Side-chain swaps in a nanobody modelled against a LuxR-type helix-turn-helix protein

The target was an HTH luxR-type domain-containing protein from unclassified Candidatus Gastranaerophilales, possibly a single domain of it.

Target sequence: MLGHEITNVKRENSKSILTGRELEYLSLASIGCENKMIGTILTVSKATVKKTFETVFVKLHARNRAHAVTIAFVHNILSEEIIRNITDKYSEKLQKYFYQD

Starting nanobody (VHH), numbered sequentially along the chain: QVQLVESGGGLVQAGGSLRLSCAASGFTSSIQVVRWYRQAPGKEREWVAAIIILVGRTYYADSVKGRFTISRDNAKNTVYLQMNSLKPEDTAVYYCNVLVAGGDDSTENYWGQGTQVTVSA

Structure prediction before any mutation:
Amino acid sequence: MLGHEITNVKRENSKSILTGRELEYLSLASIGCENKMIGTILTVSKATVKKTFETVFVKLHARNRAHAVTIAFVHNILSEEIIRNITDKYSEKLQKYFYQD
Amino acid sequence: QVQLVESGGGLVQAGGSLRLSCAASGFTSSIQVVRWYRQAPGKEREWVAAIIILVGRTYYADSVKGRFTISRDNAKNTVYLQMNSLKPEDTAVYYCNVLVAGGDDSTENYWGQGTQVTVSA
Repeated sequence: MLGHEITNVKRENSKSILTGRELEYLSLASIGCENKMIGTILTVSKATVKKTFETVFVKLHARNRAHAVTIAFVHNILSEEIIRNITDKYSEKLQKYFYQD
Repeated sequence: QVQLVESGGGLVQAGGSLRLSCAASGFTSSIQVVRWYRQAPGKEREWVAAIIILVGRTYYADSVKGRFTISRDNAKNTVYLQMNSLKPEDTAVYYCNVLVAGGDDSTENYWGQGTQVTVSA
């Protein structure tokens, strides 16, 4: 698991720019989960989800969610392996999500 | 313009196999999830299987685990549902559903017209 730390994405390798929890938020977004669903999966309010993404956008210099996901992949902050691990962790709730819409 | 085309349905004897296809075209935003649903006459539509396109992670309803396999061919923009060991209770219209990134934190659903699968005893 990548370490968690406060960091600045402007300069360096992407390691430790986002916390492990922030990576969970971004990973769920990358597979199509909306803020309400992310809140359900992570057991936090929708407001907390929105606030967390605001922090992530600042850290990544992202304009929006799609841009943040792209930046994260380009800089190896996010990867298919990371997303697979997180989808394994939340597998039961993710399966339930696919019935909703 | 956006299209989802299901194919591969038909009549098959119990124990047989069919492969359904869902071909997607005309989408300008990335497809995030492809799902299969089915609906038997007089019953509610039920979820069957899903694949998360980015990572290839698959999920199945308990009633089809071990018999059905969902897979993707990103080069052809097509998702498949391989159905083995078919039972009469698998008889239904099968629908492809795609979840696509919408705006900001939203998603949009698109549905195909469905393909009939009939499993005879």

All structures and binding outcomes described here were predicted by computation, and none was measured.

The first mutant, L54S+L99M, was computed to be unfavorable relative to the starting nanobody. In the binder, Leu54 of CDR2 had rested against target Phe73, while Leu99 of CDR3 only grazed target Gly32. Serine offers little nonpolar surface to an aromatic ring, but the mutant had no reliable pose, and the swaps could not be judged separately.

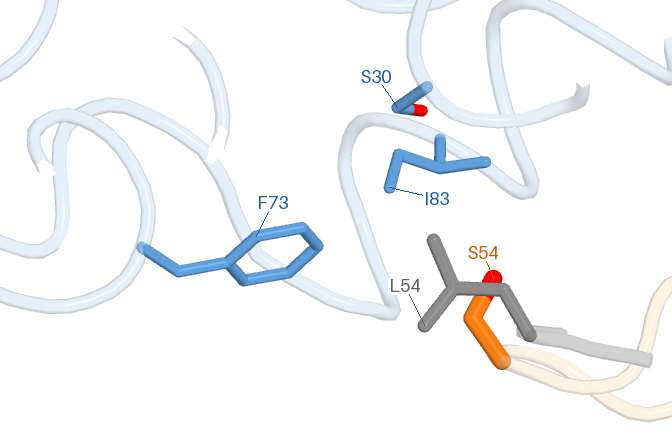
The L54S swap near target Ser30, Phe73 and Ile83, with the old side chain gray, the new one orange and target residues blue. The close-ups each come from a single predicted structure, whose polar contacts are dashed; some don't hold up in repeat predictions, and the text doesn't count them.

Q32W+I52P was computed to be favorable and became the parent sequence, the design on which further swaps were made. In CDR1, Gln32 had lain against target Ile31 and Gly32; tryptophan kept these contacts and extended to Ser30, Ala66 and Val69. In CDR2, Pro52 retained the contact of Ile52 with target Ile31 but lost that with Phe98. A broad indole ring plausibly suited this largely nonpolar patch, although either swap could have supplied the gain.

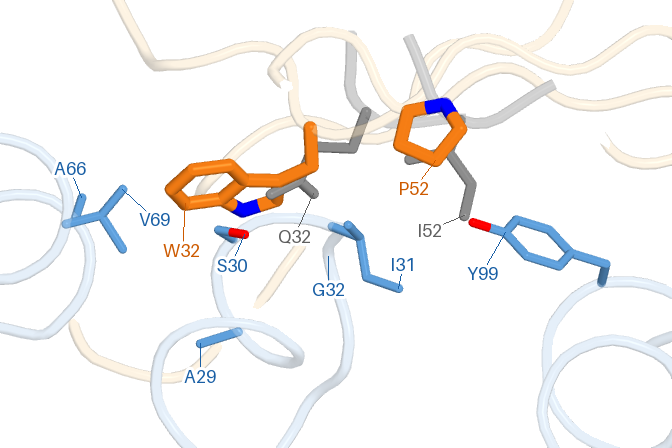
Q32W and I52P, with target residues including Ser30, Ile31, Gly32, Ala66 and Val69.

For L54Y+D105E, the computed effect was unfavorable. Tyr54 reached beyond target Phe73 to Ser30 and Val69, and Glu105 in CDR3 preserved the aspartate's hydrogen bond to target Asn35. However, binder Val55 and Arg72 both lost hold of target Glu80, suggesting that the added bulk was accommodated at the expense of nearby contacts.

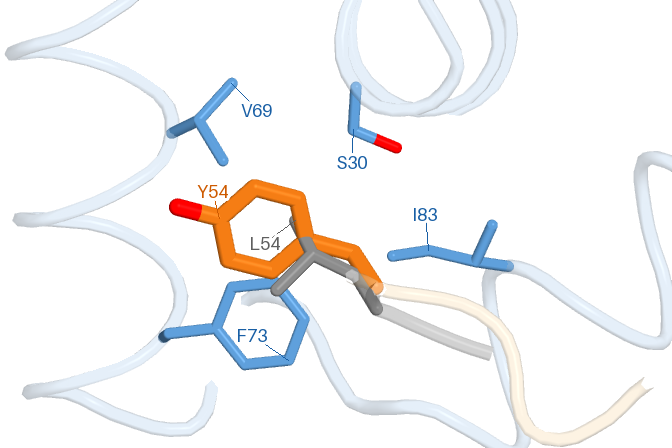
L54Y beside target Ser30, Val69, Phe73 and Ile83.

The CDR2 mutant L54R+G56Y+R57Y was computed to be strongly unfavorable and could not be docked with confidence. In the parent sequence, Leu54 met target Phe73, the Gly56 backbone hydrogen-bonded to target Glu80, and Arg57 formed a salt bridge with target Asp88. Placing a charge at a nonpolar contact, enlarging a glycine and removing an ion pair could each have been costly.

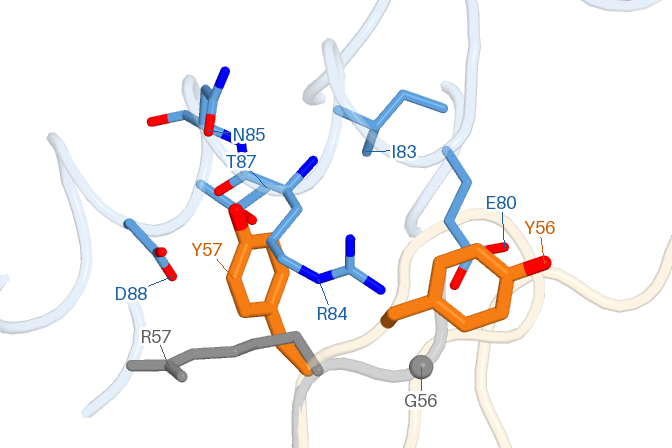
G56Y and R57Y laid onto the parent pose, near target Glu80, Ile83, Arg84 and Asp88.

L99Y+A101W+T107H, all in CDR3, also proved strongly unfavorable in the computation. Leu99 had contacted target Gly32 and Phe98, Ala101 had brushed target Ala66, and Thr107 had hydrogen-bonded to target Glu34. Three added rings may have crowded the loop, but no dependable pose emerged to implicate any one of them.

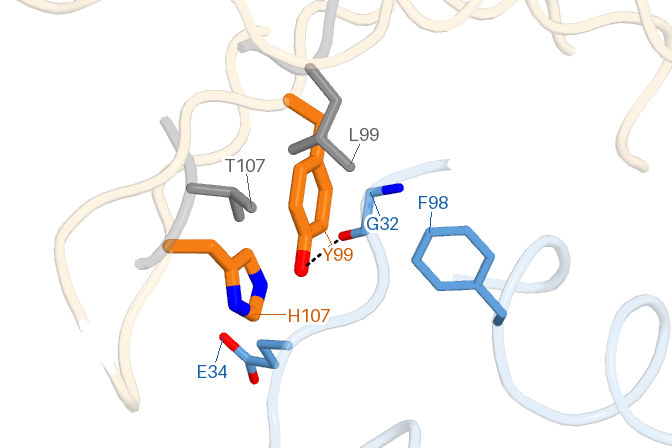
L99Y and T107H near target Gly32, Glu34 and Phe98.

With V33W+V55Y+D104S, the computed outcome was markedly unfavorable, again without a trustworthy pose. Val33 in CDR1 and Asp104 in CDR3 had been marginal to the interface, whereas Val55 in CDR2 had sat against target Glu80, Ile83 and Arg84. The aromatic replacements may have needed more room than the valines left.

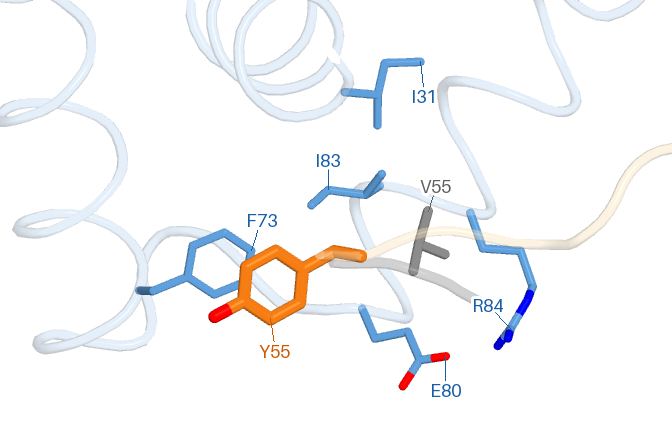
V55Y among target Ile31, Phe73, Glu80, Ile83 and Arg84.

A50V+Y59A was computed to be highly unfavorable. Both CDR2 residues had leaned on target Tyr99, and the mutant enlarged one while stripping the ring from the other. This may have spoiled the fit around that tyrosine, though the binder's placement was too uncertain to tell.

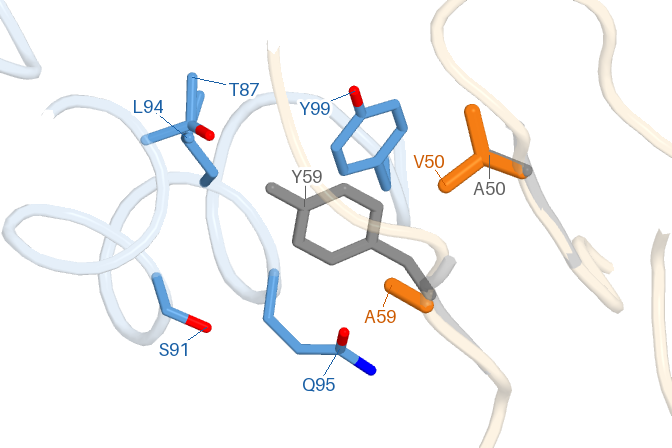
A50V and Y59A laid onto the parent pose, near target Thr87, Gln95 and Tyr99.

R57V+Y59H+L99N was computed to be strongly favorable and replaced the parent sequence. The binder shifted on the target. Position 57 gave up its salt bridge with target Asp88, and valine instead nestled against Glu80, Ile83 and Arg84. His59 met target Thr87 in place of Tyr99, while Asn99 lost the leucine's contact with target Phe98 and barely reached Gly32. Binder Trp32 and framework Tyr37 gained hydrogen bonds to the backbones of target Ala29 and Tyr99, respectively. A compact side chain at 57 may have allowed closer seating on the target helix, but the gain belonged to the swaps jointly.

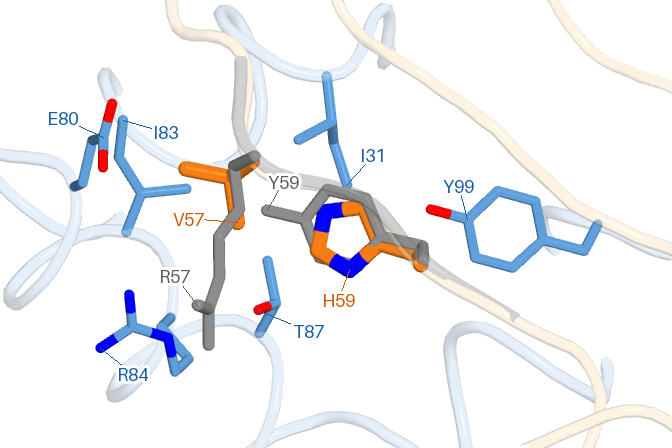
R57V and Y59H near target Glu80, Ile83, Arg84 and Thr87, with the old binder laid onto the new pose.

V55I alone was computed to be unfavorable. In the shifted pose, Val55 fitted among target Ser30, Phe73 and Ile83, whereas isoleucine retained only Phe73. Binder Pro52 also parted from target Ile31, and Tyr37 lost its hydrogen bond. The site appeared too tight for even one extra methylene group.

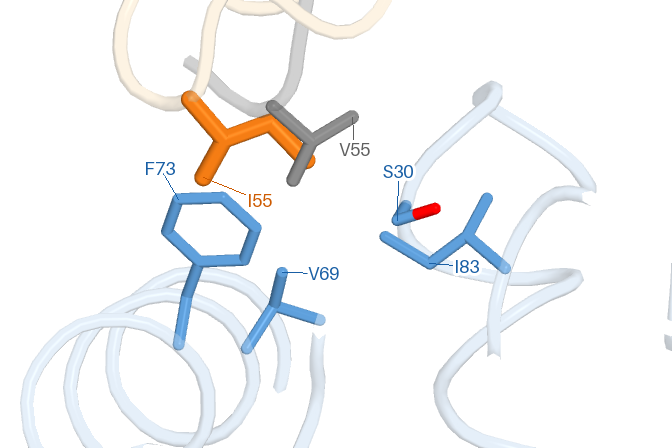
V55I among target Ser30, Val69, Phe73 and Ile83.

The computed effect of W32A was sharply unfavorable. Tryptophan had covered target Ala66 and Val69 and hydrogen-bonded to the Ala29 backbone, while alanine merely skimmed Ile31 and Gly32. A new salt bridge from binder Asp104 to target Arg65 did not make up the loss. As a lone swap, this showed the importance of the tryptophan, probably for its buried surface.

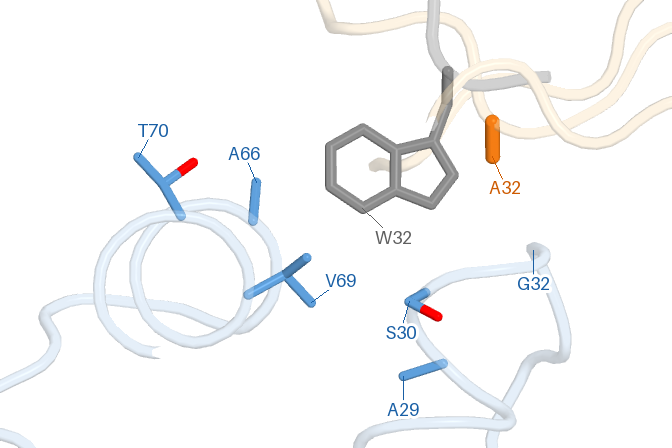
W32A near target Ala29, Gly32, Ala66 and Val69.

W32N+V57I was likewise computed to be strongly unfavorable. Asn32 touched only target Gly32, leaving Ala66 and Val69 without the indole, whereas Ile57 met the same target residues as valine. Given the alanine result, loss of the ring was the likelier cause, although a cost at 57 was not excluded.

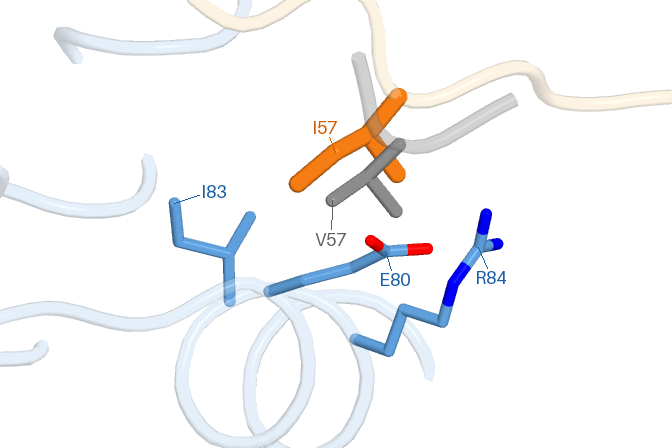
V57I against target Glu80, Ile83 and Arg84.

For P52Q, the calculation gave a heavily unfavorable result. Glutamine kept the proline's contact with target Ile31 and added a hydrogen bond to the Ser30 backbone. Yet binder Trp32 lost its bond to target Ala29, and binder Leu54 and Val55 slipped from target Thr70 and Ser30, respectively. Proline's compact, rigid ring may have held CDR2 in a shape worth more than the new bond.

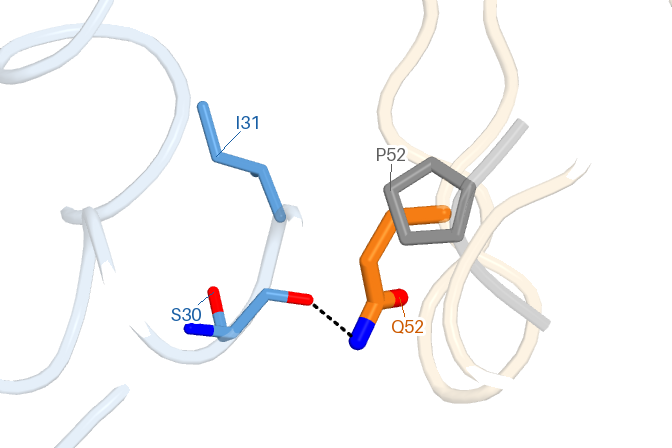
P52Q beside target Ser30 and Ile31.

T107H on its own was computed to be favorable and was carried into the parent sequence. Histidine gave up the threonine's side-chain hydrogen bond to target Glu34 but kept the main-chain one, and it both lay against Gly32 and bonded to its backbone. Binder Trp32 exchanged its bond to target Ala29 for contacts with Gly32 and Arg65, and binder Arg35 bonded to the target Phe98 backbone. A flat, polar ring seemed to suit the exposed main chain of this target loop. The earlier mutant containing T107H had probably suffered from its other swaps or its different background.

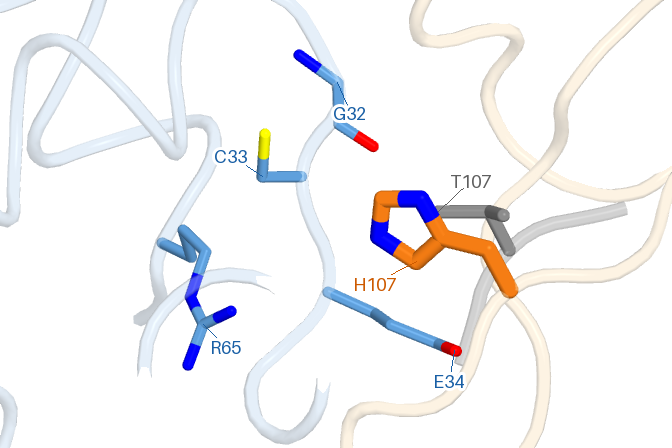
T107H near target Gly32, Cys33, Glu34 and Arg65.

W32A+N99L+H107T was computed to be very unfavorable, and the pose moved. Leu99 regained target Phe98, but Ala32 hardly reached the target and Thr107 no longer hydrogen-bonded to Gly32 or Glu34. Binder Asp105 also lost its bonds to target Asn35. The result agreed with the single swaps at 32 and 107 and said little about position 99.

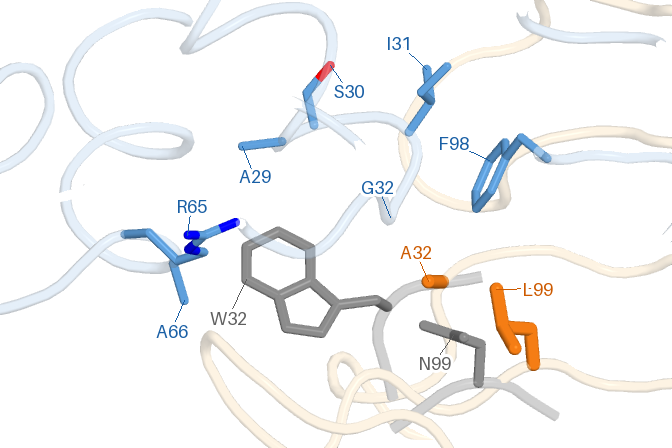
W32A and N99L, with target residues including Ile31, Gly32, Ala66 and Phe98.

The adjacent swaps V57L+T58Q+H59K came out as strongly unfavorable in the computation. Leu57 kept target Ile83 and Arg84 but lost Glu80, Gln58 lacked the threonine's main-chain bond to target Arg84, and Lys59 left target Thr87 for Ser91 and Tyr99. The binder shifted, and its Trp32 came away from target Gly32, Arg65 and Ala66. Longer side chains in CDR2 may thus have disturbed a distant anchor.

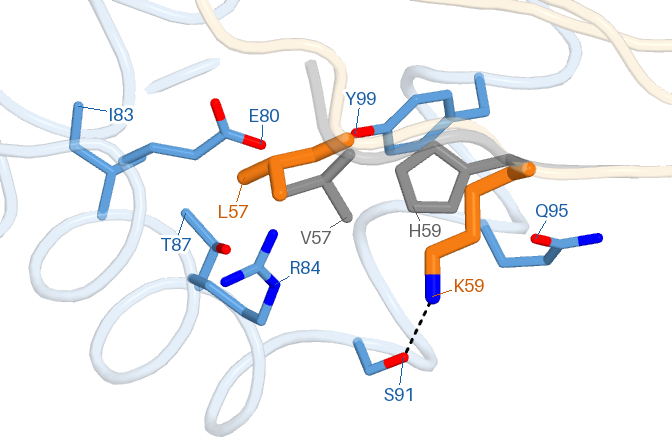
V57L and H59K near target Ile83, Arg84, Thr87, Ser91 and Tyr99, with the old binder laid onto the new pose.

Restoring the starting residue with P52I was computed to be strongly unfavorable. Isoleucine touched target Ser30 as well as Ile31, but binder Trp32, Arg35 and Tyr37 lost contacts with target Gly32, Phe98 and Asp101, respectively. Since polar and nonpolar replacements had both fared poorly, proline's size or backbone constraint seemed to be what mattered.

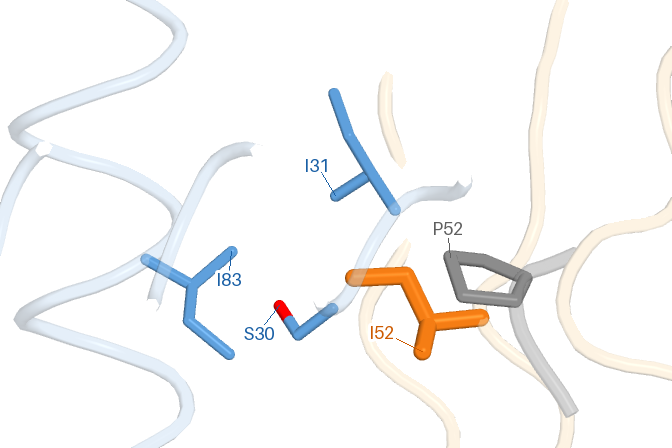
P52I near target Ser30, Ile31 and Ile83.

P52L+V57I had a large unfavorable computed effect. Both new side chains met the same target residues as their predecessors, so their direct contacts did not explain it. Elsewhere some contacts formed, while binder Trp32 lost target Arg65 and binder Leu54 lost target Ala66. The outcome matched the other replacements of Pro52, leaving the share of Ile57 unresolved.

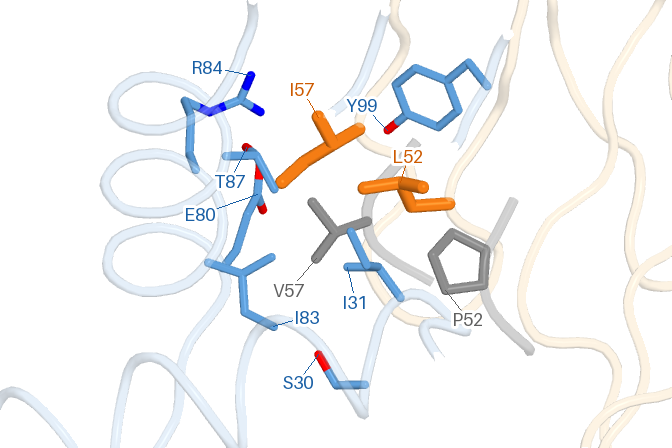
P52L and V57I, with target residues including Ile31, Glu80, Ile83 and Arg84.

V33Q+V55L+D105R was computed to be severely unfavorable and yielded no credible pose. Val33 had been peripheral, but Val55 had filled the site among target Ser30, Phe73 and Ile83, and Asp105 had hydrogen-bonded to target Asn35. Crowding at 55 would fit the isoleucine result, and charge reversal at 105 may have added to it.

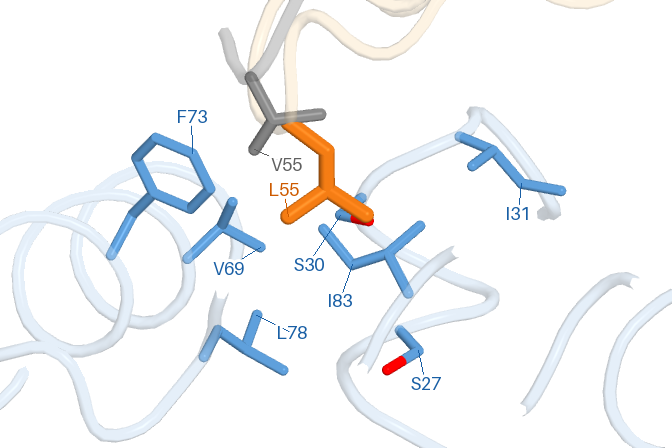
V55L laid onto the parent pose, near target Ser30, Phe73 and Ile83.

V57R+H107L was computed to be strongly unfavorable, with the binder's position left uncertain. Arginine put a long cation where valine had met target Glu80, Ile83 and Arg84, and the leucine side chain could not reproduce histidine's hydrogen bond to the target Gly32 backbone. Either might have been responsible, though arginine had been tolerated in the earlier pose.

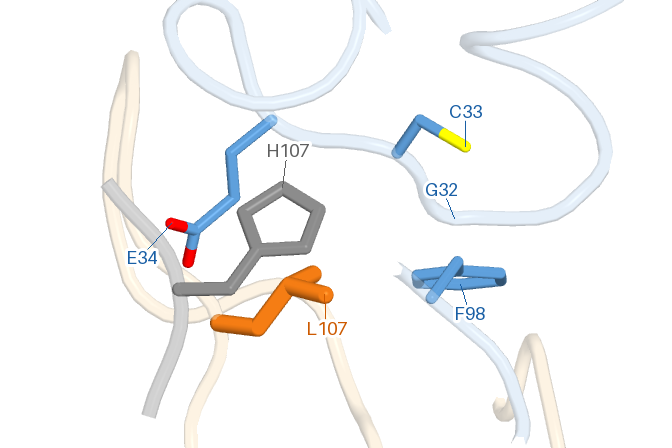
H107L near target Gly32, Cys33, Glu34 and Phe98.

The best design overall therefore carried Q32W+I52P+R57V+Y59H+L99N+T107H. It was computed to be far more favorable than the starting nanobody, and its interface was predicted with confidence.

Final nanobody: QVQLVESGGGLVQAGGSLRLSCAASGFTSSIWVVRWYRQAPGKEREWVAAIPILVGVTHYADSVKGRFTISRDNAKNTVYLQMNSLKPEDTAVYYCNVNVAGGDDSHENYWGQGTQVTVSA

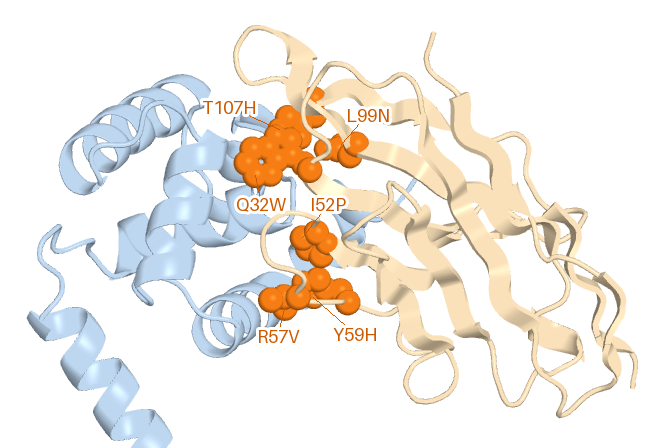
The whole final complex, with the target pale blue, the binder pale orange and side chains that differ from the start shown as orange spheres.

For this target, the predictions favored a large aromatic side chain at binder position 32, where tryptophan covered target Gly32, Arg65, Ala66 and Val69. In CDR2 they favored compact, nonpolar residues: Pro52 on target Ile31, Leu54 on Ala66 and Val69, Val55 among Ser30, Phe73 and Ile83, and Val57 along Glu80, Ile83 and Arg84. The target loop at Gly32 and Glu34 and the adjoining Asn35 were best met by hydrogen-bonding side chains, namely binder His107 and Asp105. Support for binder Trp32, Pro52, Val55 and His107 came from single swaps, whereas Val57, His59 and Asn99 were favored only as a group. Binder Arg35, Tyr37, Arg45, Trp47 and Trp111, never varied, held the target's C-terminal stretch from Gln95 to Asp101 in the model, including a salt bridge from Arg45 to Asp101.

The predictions disfavored shrinking Trp32, replacing Pro52, enlarging Val55 and introducing several bulky side chains at once. They also argued against pursuing an extra hydrogen bond or contact at the cost of the surrounding fit.